# Exploring a minibinder against a Nevskiaceae protein-tyrosine-phosphatase

The target is a protein-tyrosine-phosphatase from Nevskiaceae. Its binding site consists mostly of loops, with a few helical residues, and mixes methionines and aromatic rings with polar groups and arginines.

Target sequence: MFDRILVICTGNICRSPIAEGLLKARLSGKQVWSAGTMAMVGHGADPYSVEVSAEYGLDISAHRAQQLTLPMLQNADLVLTLDGSHSAWINGRYPQFRGKVHKLGKWRKDEDVPDPYRHPREDFVSAYQQMEAQVGDWLSKLK

Starting minibinder, 64 residues: MTRIEMDELKELAKQMLNEYYTDPDNGYSEKDAELLKRMIEIAEAGDDFEEFNKVHKEFFDRVY

In the starting model, binder helix 1 runs past target Gln67, Thr69, Trp89 and Arg93, while helix 3 reaches target Met40, Tyr117 and Arg118. Both helices touch target Met38.

Every structure here, and every gain, loss or tie, is a computational estimate rather than a measurement. Each round makes substitutions in the best binder so far, called the template.

## Round 1

How does Leu9→Phe + Phe60→Glu alter the way the binder recognises the target?

Prediction: Recognition worsens greatly, and the template stays.

Binder Leu9 rests against target Met38 and Gln67, and binder Phe60 against target Gly11, Met40 and Tyr117. The variant cannot be placed reliably. Crowding in helix 1 or a charge buried under helix 3 could be responsible.

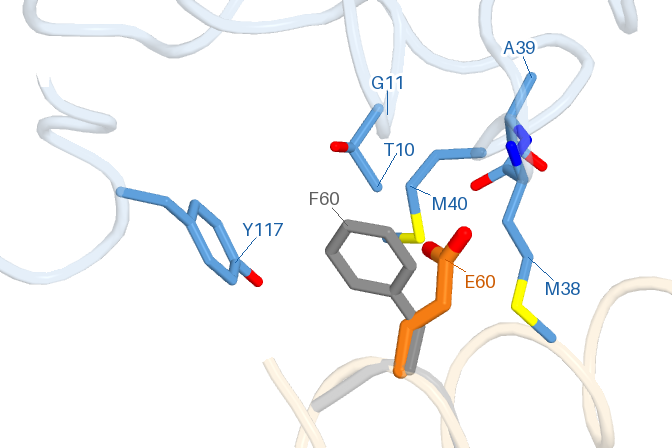
Phe60→Glu overlaid on the template's pose near target Gly11, Met40 and Tyr117, with the old side chain gray, the new one orange and target residues blue. The close-ups each come from a single predicted structure, whose polar contacts are dashed; the discussion ignores those that don't recur across predictions.

## Round 2

Where does Glu5→Asp + Leu12→Phe stand relative to the template?

Prediction: Far behind it.

In helix 1, Glu5 hydrogen-bonds to the backbone of target Gln67, and Leu12 lies against target Trp89. No dependable complex emerges. Aspartate may be too short for that bond, or phenylalanine too bulky beside the tryptophan.

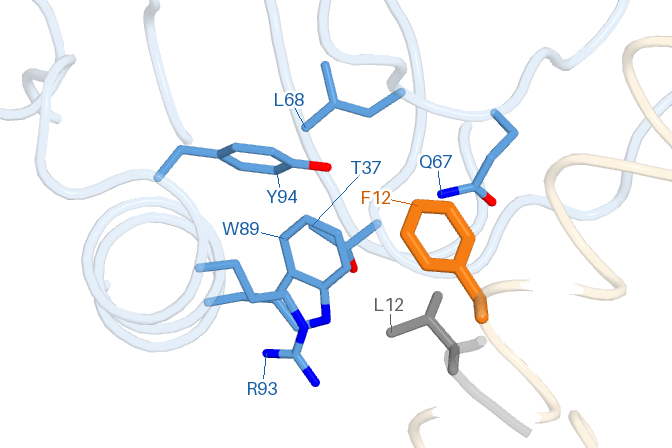
Leu12→Phe beside target Trp89, Arg93 and Tyr94.

## Round 3

What is the call on Glu8→Leu + Lys57→Glu: keep, cut or indifferent?

Prediction: Cut; binding worsens.

Binder Glu8 forms a salt bridge with target Arg93 and a hydrogen bond with target Tyr94, neither of which a leucine side chain can make. The helix 3 substitution reverses a charge beside target Met40 and His43. Either could matter, and the variant's placement is uncertain.

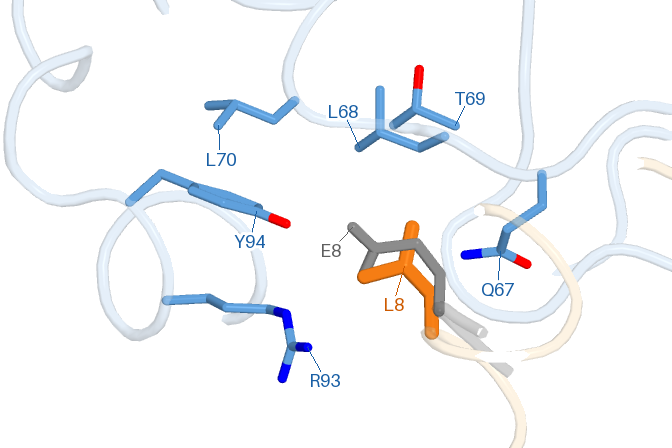
Glu8→Leu near target Thr69, Arg93 and Tyr94.

## Round 4

Is His56→Leu + Phe60→His favourable or unfavourable for binding?

Prediction: Neither; it looks neutral, so the template stays.

In helix 3, Leu56 still touches target Met38 but loses histidine's hydrogen bond to the target Ala39 backbone. Binder His60 gives up target Gly11 and Tyr117 while bonding to the Met38 backbone, and binder Asp61 gains a salt bridge with target Arg118. Gains and losses may cancel.

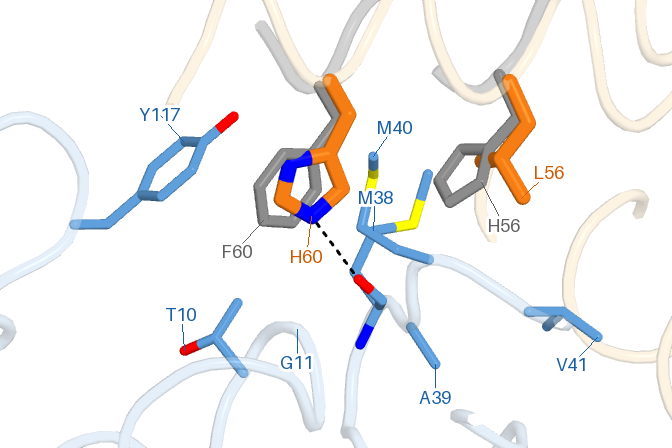
His56→Leu + Phe60→His around target Met38, Ala39 and Met40.

## Round 5

What does Glu5→Asn + Asn53→Trp do to recognition of the target?

Prediction: Recognition worsens sharply.

Binder Glu5 and Asn53 hydrogen-bond to the target backbone at Gln67 and Val41, respectively. A shorter amide at 5 and a large ring at 53 could disrupt both bonds, though there is no trustworthy model to confirm this.

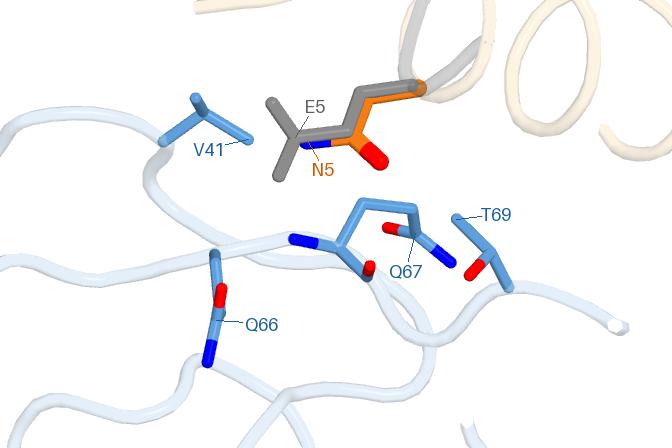
Glu5→Asn near target Val41, Gln67 and Thr69.

## Round 6

How does Leu12→Lys + Tyr64→Phe compare with the template in binding?

Prediction: Far ahead; it becomes the new template.

Binder Lys12 retains the contact with target Trp89 and adds Met38, plausibly by laying its long hydrocarbon stem across them. At the binder's tail, Phe64 lacks tyrosine's hydroxyl and touches target Tyr117 as well as Thr10. Binder Glu11, Gln15 and Met39 also gain packing against target Arg93, Trp89 and Met38, respectively. The broader interface may explain the gain, but neither substitution can be credited alone.

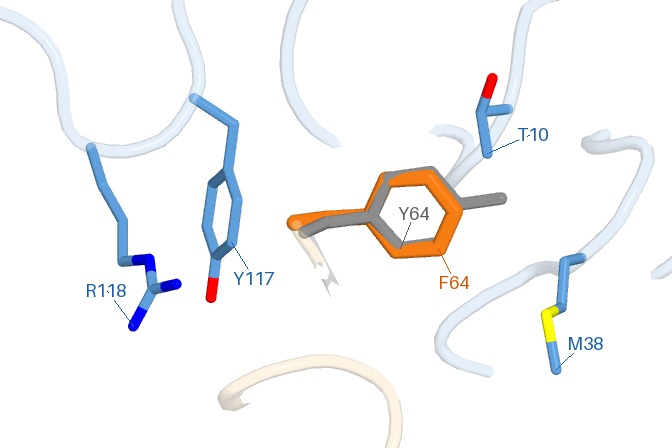
Tyr64→Phe near target Thr10, Tyr117 and Arg118.

## Round 7

Keep, cut or indifferent: which fits Glu5→Gly + Asp61→Glu?

Prediction: Cut; binding worsens greatly.

Binder Gly5 only grazes target Gln67 and Thr69, losing glutamate's hydrogen bond and its packing against target Val41. Glycine may also loosen the helix. Binder Glu61 keeps a backbone hydrogen bond to target Arg118 but loses the bond to target Tyr117, so both ends of the interface give something up.

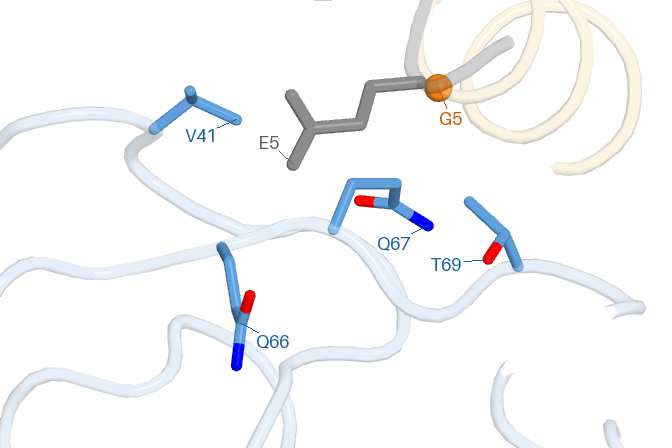
Glu5→Gly beside target Val41, Gln67 and Thr69.

## Round 8

Does Ile4→Glu + Leu9→Ile + Asn53→Met count as favourable or unfavourable?

Prediction: Favourable; all three substitutions enter the template.

Binder Glu4 reaches target Pro71 in addition to Thr69, while binder Ile9 preserves leucine's contacts with target Met38 and Gln67. Binder Asn53 has no steady partner in the outgoing template, whereas Met53 settles against target Met40 and Val41. A flexible nonpolar chain plausibly suits that patch, although its contribution is not isolated. The gain comes despite binder Phe64 losing contact with target Tyr117.

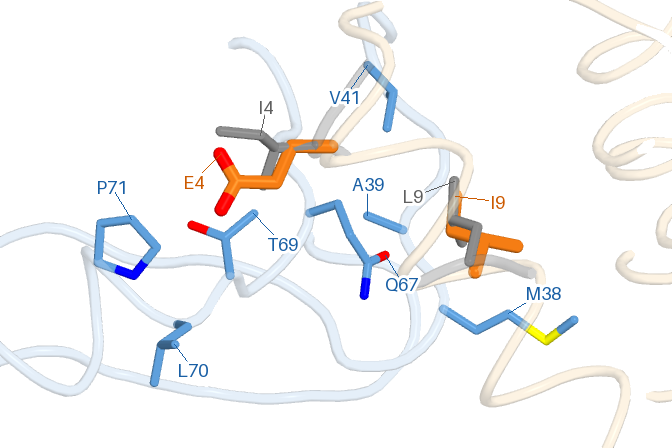
Ile4→Glu + Leu9→Ile near target Met38, Gln67, Thr69 and Pro71.

## Round 9

How does recognition respond to Lys12→Leu + Ala45→Gly + Met53→Asn?

Prediction: It worsens greatly.

Binder Leu12 still meets target Met38 and Trp89 and adds Thr37, but Asn53 lacks methionine's packing, and binder Met39 loses target Met38. Binder position 45 has no steady target contact either way, though glycine could destabilise helix 2. Undoing two earlier substitutions may also account for the drop.

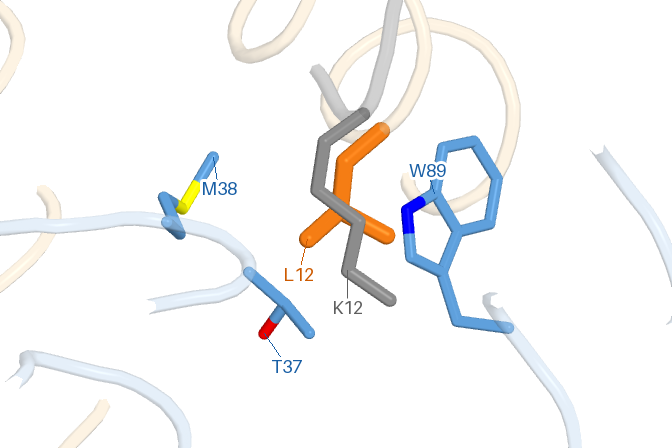
Lys12→Leu beside target Thr37, Met38 and Trp89.

## Round 10

Would you tell me where Glu5→Leu + His56→Glu stands against the template?

Prediction: A long way behind.

Leucine at binder position 5 cannot reproduce the side-chain bond to the target Gln67 backbone. Binder His56 bonds to the backbone of target Met38 and Ala39, where glutamate may be a poor partner. Both explanations are inferences, since the variant finds no convincing orientation.

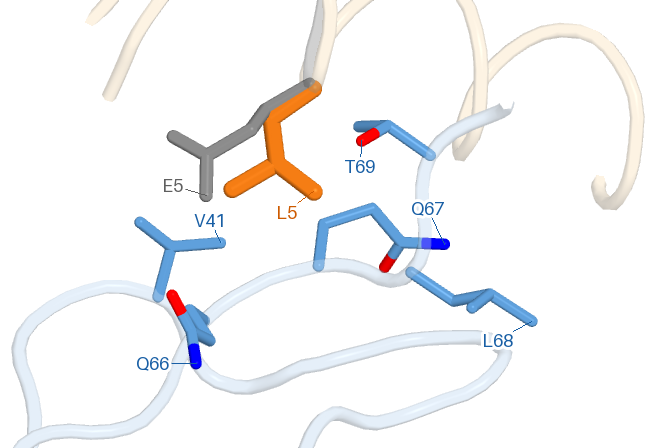
Glu5→Leu overlaid on the template's pose near target Val41 and Gln67.

## Round 11

What is the verdict on Glu5→Asp + Glu8→Arg + Asp61→Glu: keep, cut or indifferent?

Prediction: Cut; binding falls steeply.

Binder Arg8 would put a positive charge where glutamate pairs with target Arg93. The other substitutions preserve charge but alter the reach of side chains bonded to target Gln67 and Tyr117. The resulting complex is too uncertain to read.

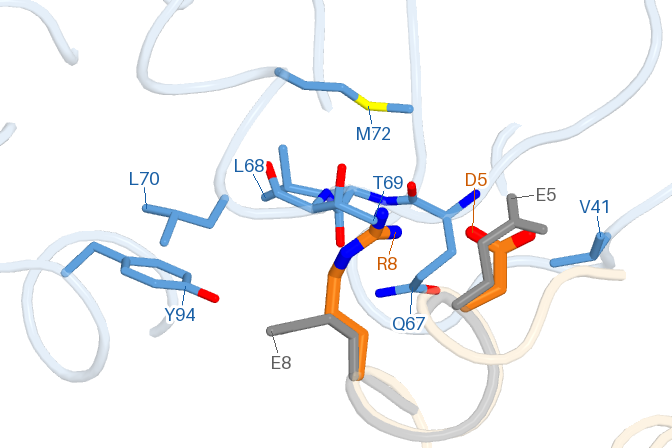
Glu5→Asp + Glu8→Arg overlaid on the template's pose near target Gln67, Thr69 and Tyr94.

## Round 12

Is the effect of Glu8→Arg + Val63→Met favourable or unfavourable?

Prediction: Strongly unfavourable.

Binder Val63 only brushes target Arg118, whereas binder Glu8 engages target Gln67, Thr69, Arg93 and Tyr94. The charge reversal is therefore the likelier cause, although no reliable structure is available to show it.

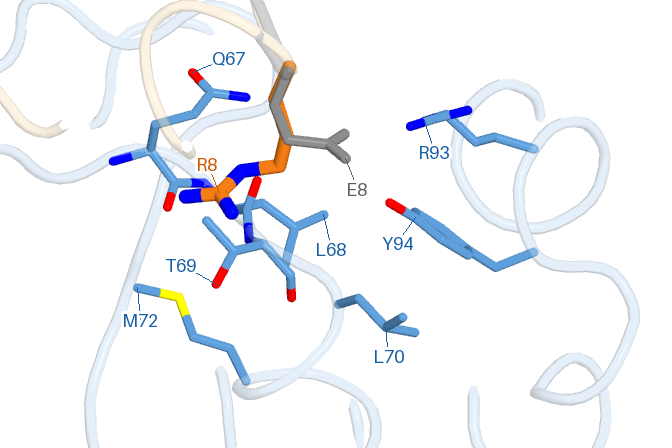
Glu8→Arg overlaid on the template's pose near target Arg93 and Tyr94.

## Round 13

How does Glu4→Asp + Ile9→Asn + Lys57→Leu change recognition?

Prediction: Recognition worsens.

The shorter binder Asp4 loses target Pro71 and scarcely reaches Thr69. Binder Asn9 gains a hydrogen bond to target Gln67 but leaves Met38, and binder Leu57 keeps target Met40 while losing His43. The new bond, and extra packing by binder His56 and Phe64, apparently fail to compensate.

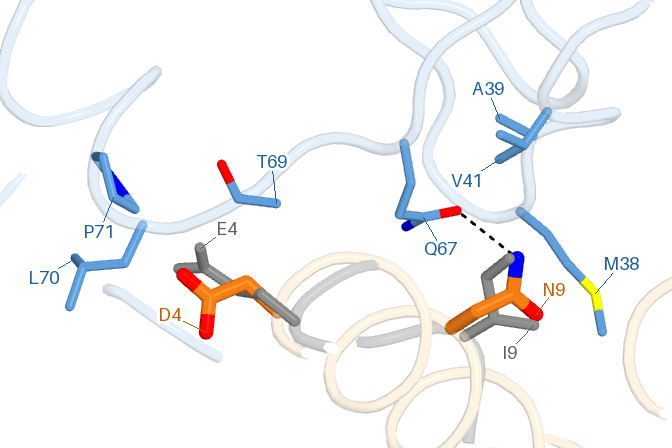
Glu4→Asp + Ile9→Asn near target Met38, Gln67, Thr69 and Pro71.

## Round 14

Is Lys12→Ala + Met16→Ile + Met53→Gln ahead of, behind or level with the template?

Prediction: Behind it.

Binder Ala12 and Ile16 both keep target Met38, and Ala12 keeps target Trp89, so their contacts do not explain the decline. Binder Gln53 trades packing against target Met40 and Val41 for a hydrogen bond to the Val41 backbone, possibly a poor exchange.

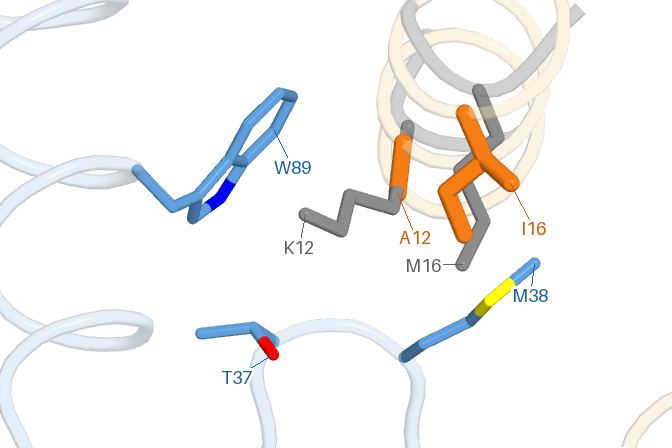
Lys12→Ala + Met16→Ile beside target Thr37, Met38 and Trp89.

## Round 15

Can you give a call on Met53→Gln + Asp61→Glu + Phe64→Asn: keep, cut or indifferent?

Prediction: Cut; binding weakens.

Binder Gln53 again swaps packing for a bond to the target backbone. Binder Glu61 gains a salt bridge with target Arg118 but loses the Tyr117 bond, while binder Asn64 touches target Tyr117 instead of Thr10. The added charge pair seems insufficient to cover these losses.

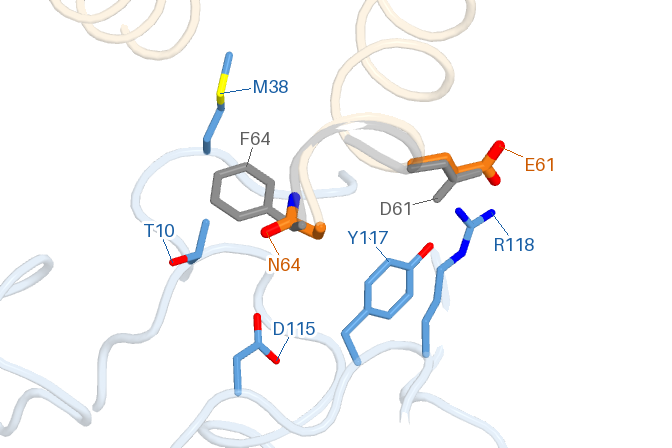
Asp61→Glu + Phe64→Asn near target Thr10, Tyr117 and Arg118.

## Round 16

Would Glu8→Arg + Glu11→Met be favourable or unfavourable for binding?

Prediction: Unfavourable, by a wide margin.

Binder Arg8 still touches target Gln67, but the salt bridge and the bond to target Tyr94 vanish, and its charge sits close to target Arg93. Binder Met11 lies against that arginine, as Glu11 does. Repulsion is a plausible cause, perhaps compounded by removing a second nearby acid.

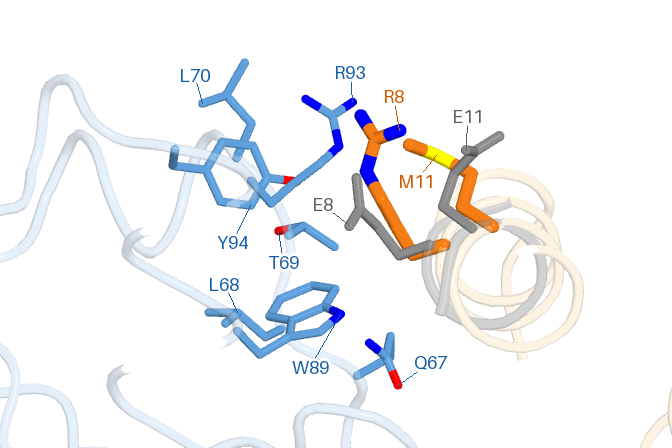
Glu8→Arg + Glu11→Met around target Gln67, Arg93 and Tyr94.

## Round 17

What happens to recognition with Leu36→Glu + Lys57→His + Asp61→Ser?

Prediction: It worsens sharply.

Binder Leu36 hardly reaches target Met38, so a charge there may instead disturb how helix 2 sits in the fold. The helix 3 substitutions put contacts with target Met40, His43 and Tyr117 at risk. With no credible bound arrangement, the cause remains open.

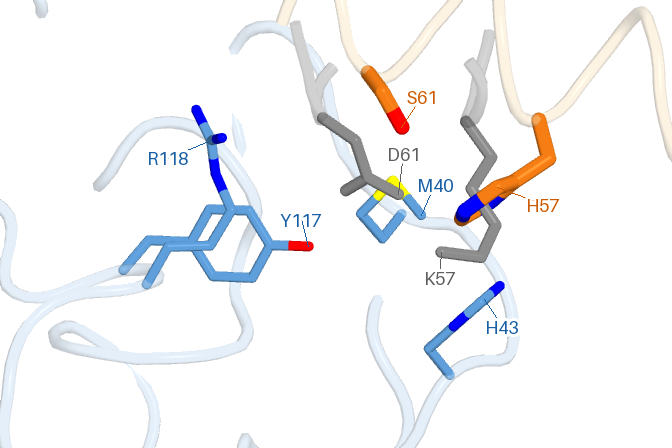
Lys57→His + Asp61→Ser overlaid on the template's pose near target Met40, His43, Tyr117 and Arg118.

## Round 18

Where does Asp61→Met + Phe64→Arg place relative to the template?

Prediction: It trails the template.

Binder Met61 retains the backbone bond to target Arg118 but loses the bond to Tyr117. Binder Arg64 leaves target Thr10 and only skims Tyr117 and Arg118, whose like charge may repel it. Binder Met53 also loses its packing, suggesting that the disturbance spreads along helix 3.

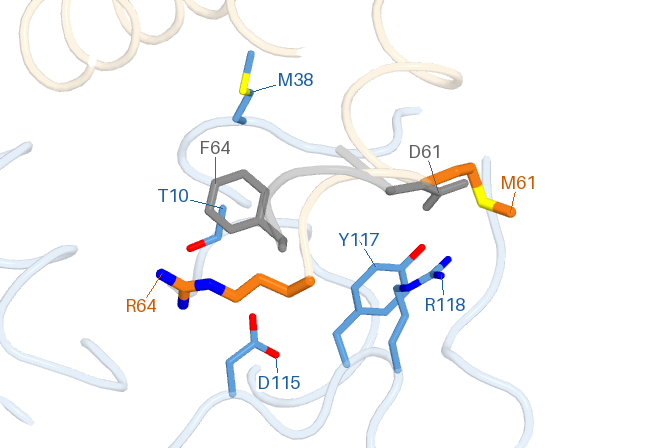
Asp61→Met + Phe64→Arg near target Thr10, Tyr117 and Arg118.

## Round 19

For Met39→Trp + Met53→Glu, is it keep, cut or indifferent?

Prediction: Cut; binding worsens greatly.

Binder Met39 reaches from helix 2 to target Met38, and binder Met53 covers target Met40 and Val41. Tryptophan may overfill the first space and glutamate may be too polar for the second, but the variant's position is unresolved.

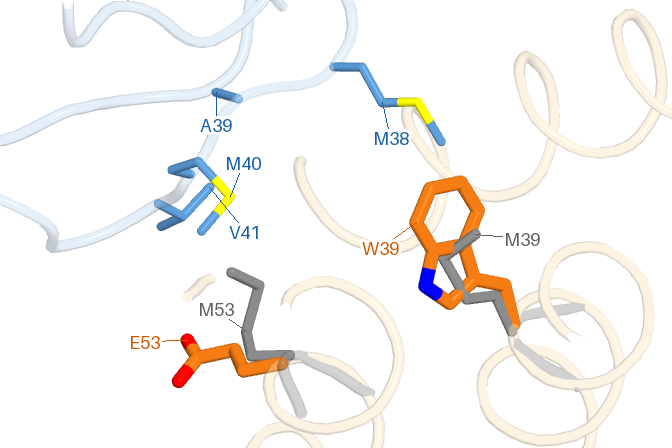
Met39→Trp + Met53→Glu overlaid on the template's pose near target Met38, Met40 and Val41.

## Which design comes out best?

The round 8 design does, with predicted binding far better than the start. It carries Ile4→Glu + Leu9→Ile + Leu12→Lys + Asn53→Met + Tyr64→Phe, and its interface is modelled with confidence.

Final sequence: MTREEMDEIKEKAKQMLNEYYTDPDNGYSEKDAELLKRMIEIAEAGDDFEEFMKVHKEFFDRVF

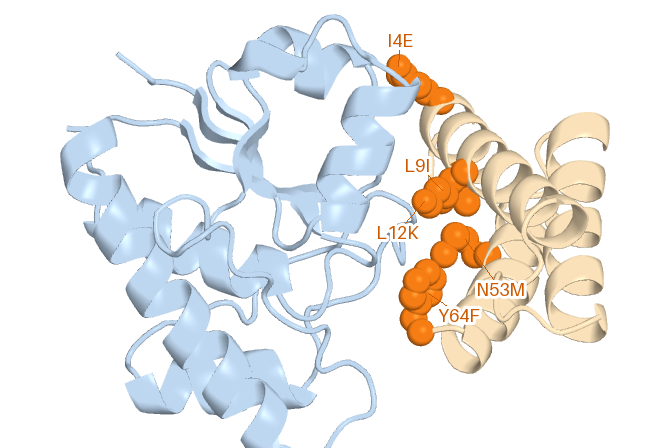
The final complex, with the target pale blue, the binder pale orange and side chains that differ from the start as orange spheres.

## What does this target want from a binder?

Substitutions always come in groups here, so preferences at single positions are inferences.

The predictions favour broad packing over target Met38, Met40 and Val41. Binder Ile9, Lys12, Met16, Met39, His56 and Phe59 surround the first methionine, while Met53, Lys57 and Phe60 cover the second. Long, flexible chains appear useful at binder positions 12 and 53, and phenylalanine at 64 appears to suit target Thr10.

They also favour three acidic binder side chains of particular lengths: Glu5 for the target Gln67 backbone, Glu8 for target Arg93 and Tyr94, and Asp61 for target Tyr117. Every variant altering one of these is predicted to bind less well. Binder positions 56 and 60 allow some latitude, tolerating leucine and histidine together.

The predictions favour avoiding positive charge at binder position 8, acids at 53, 56 or 60, bulkier rings at 9, 12, 39 or 53, and polar replacements that buy a hydrogen bond at the cost of packing against the target's methionine loop.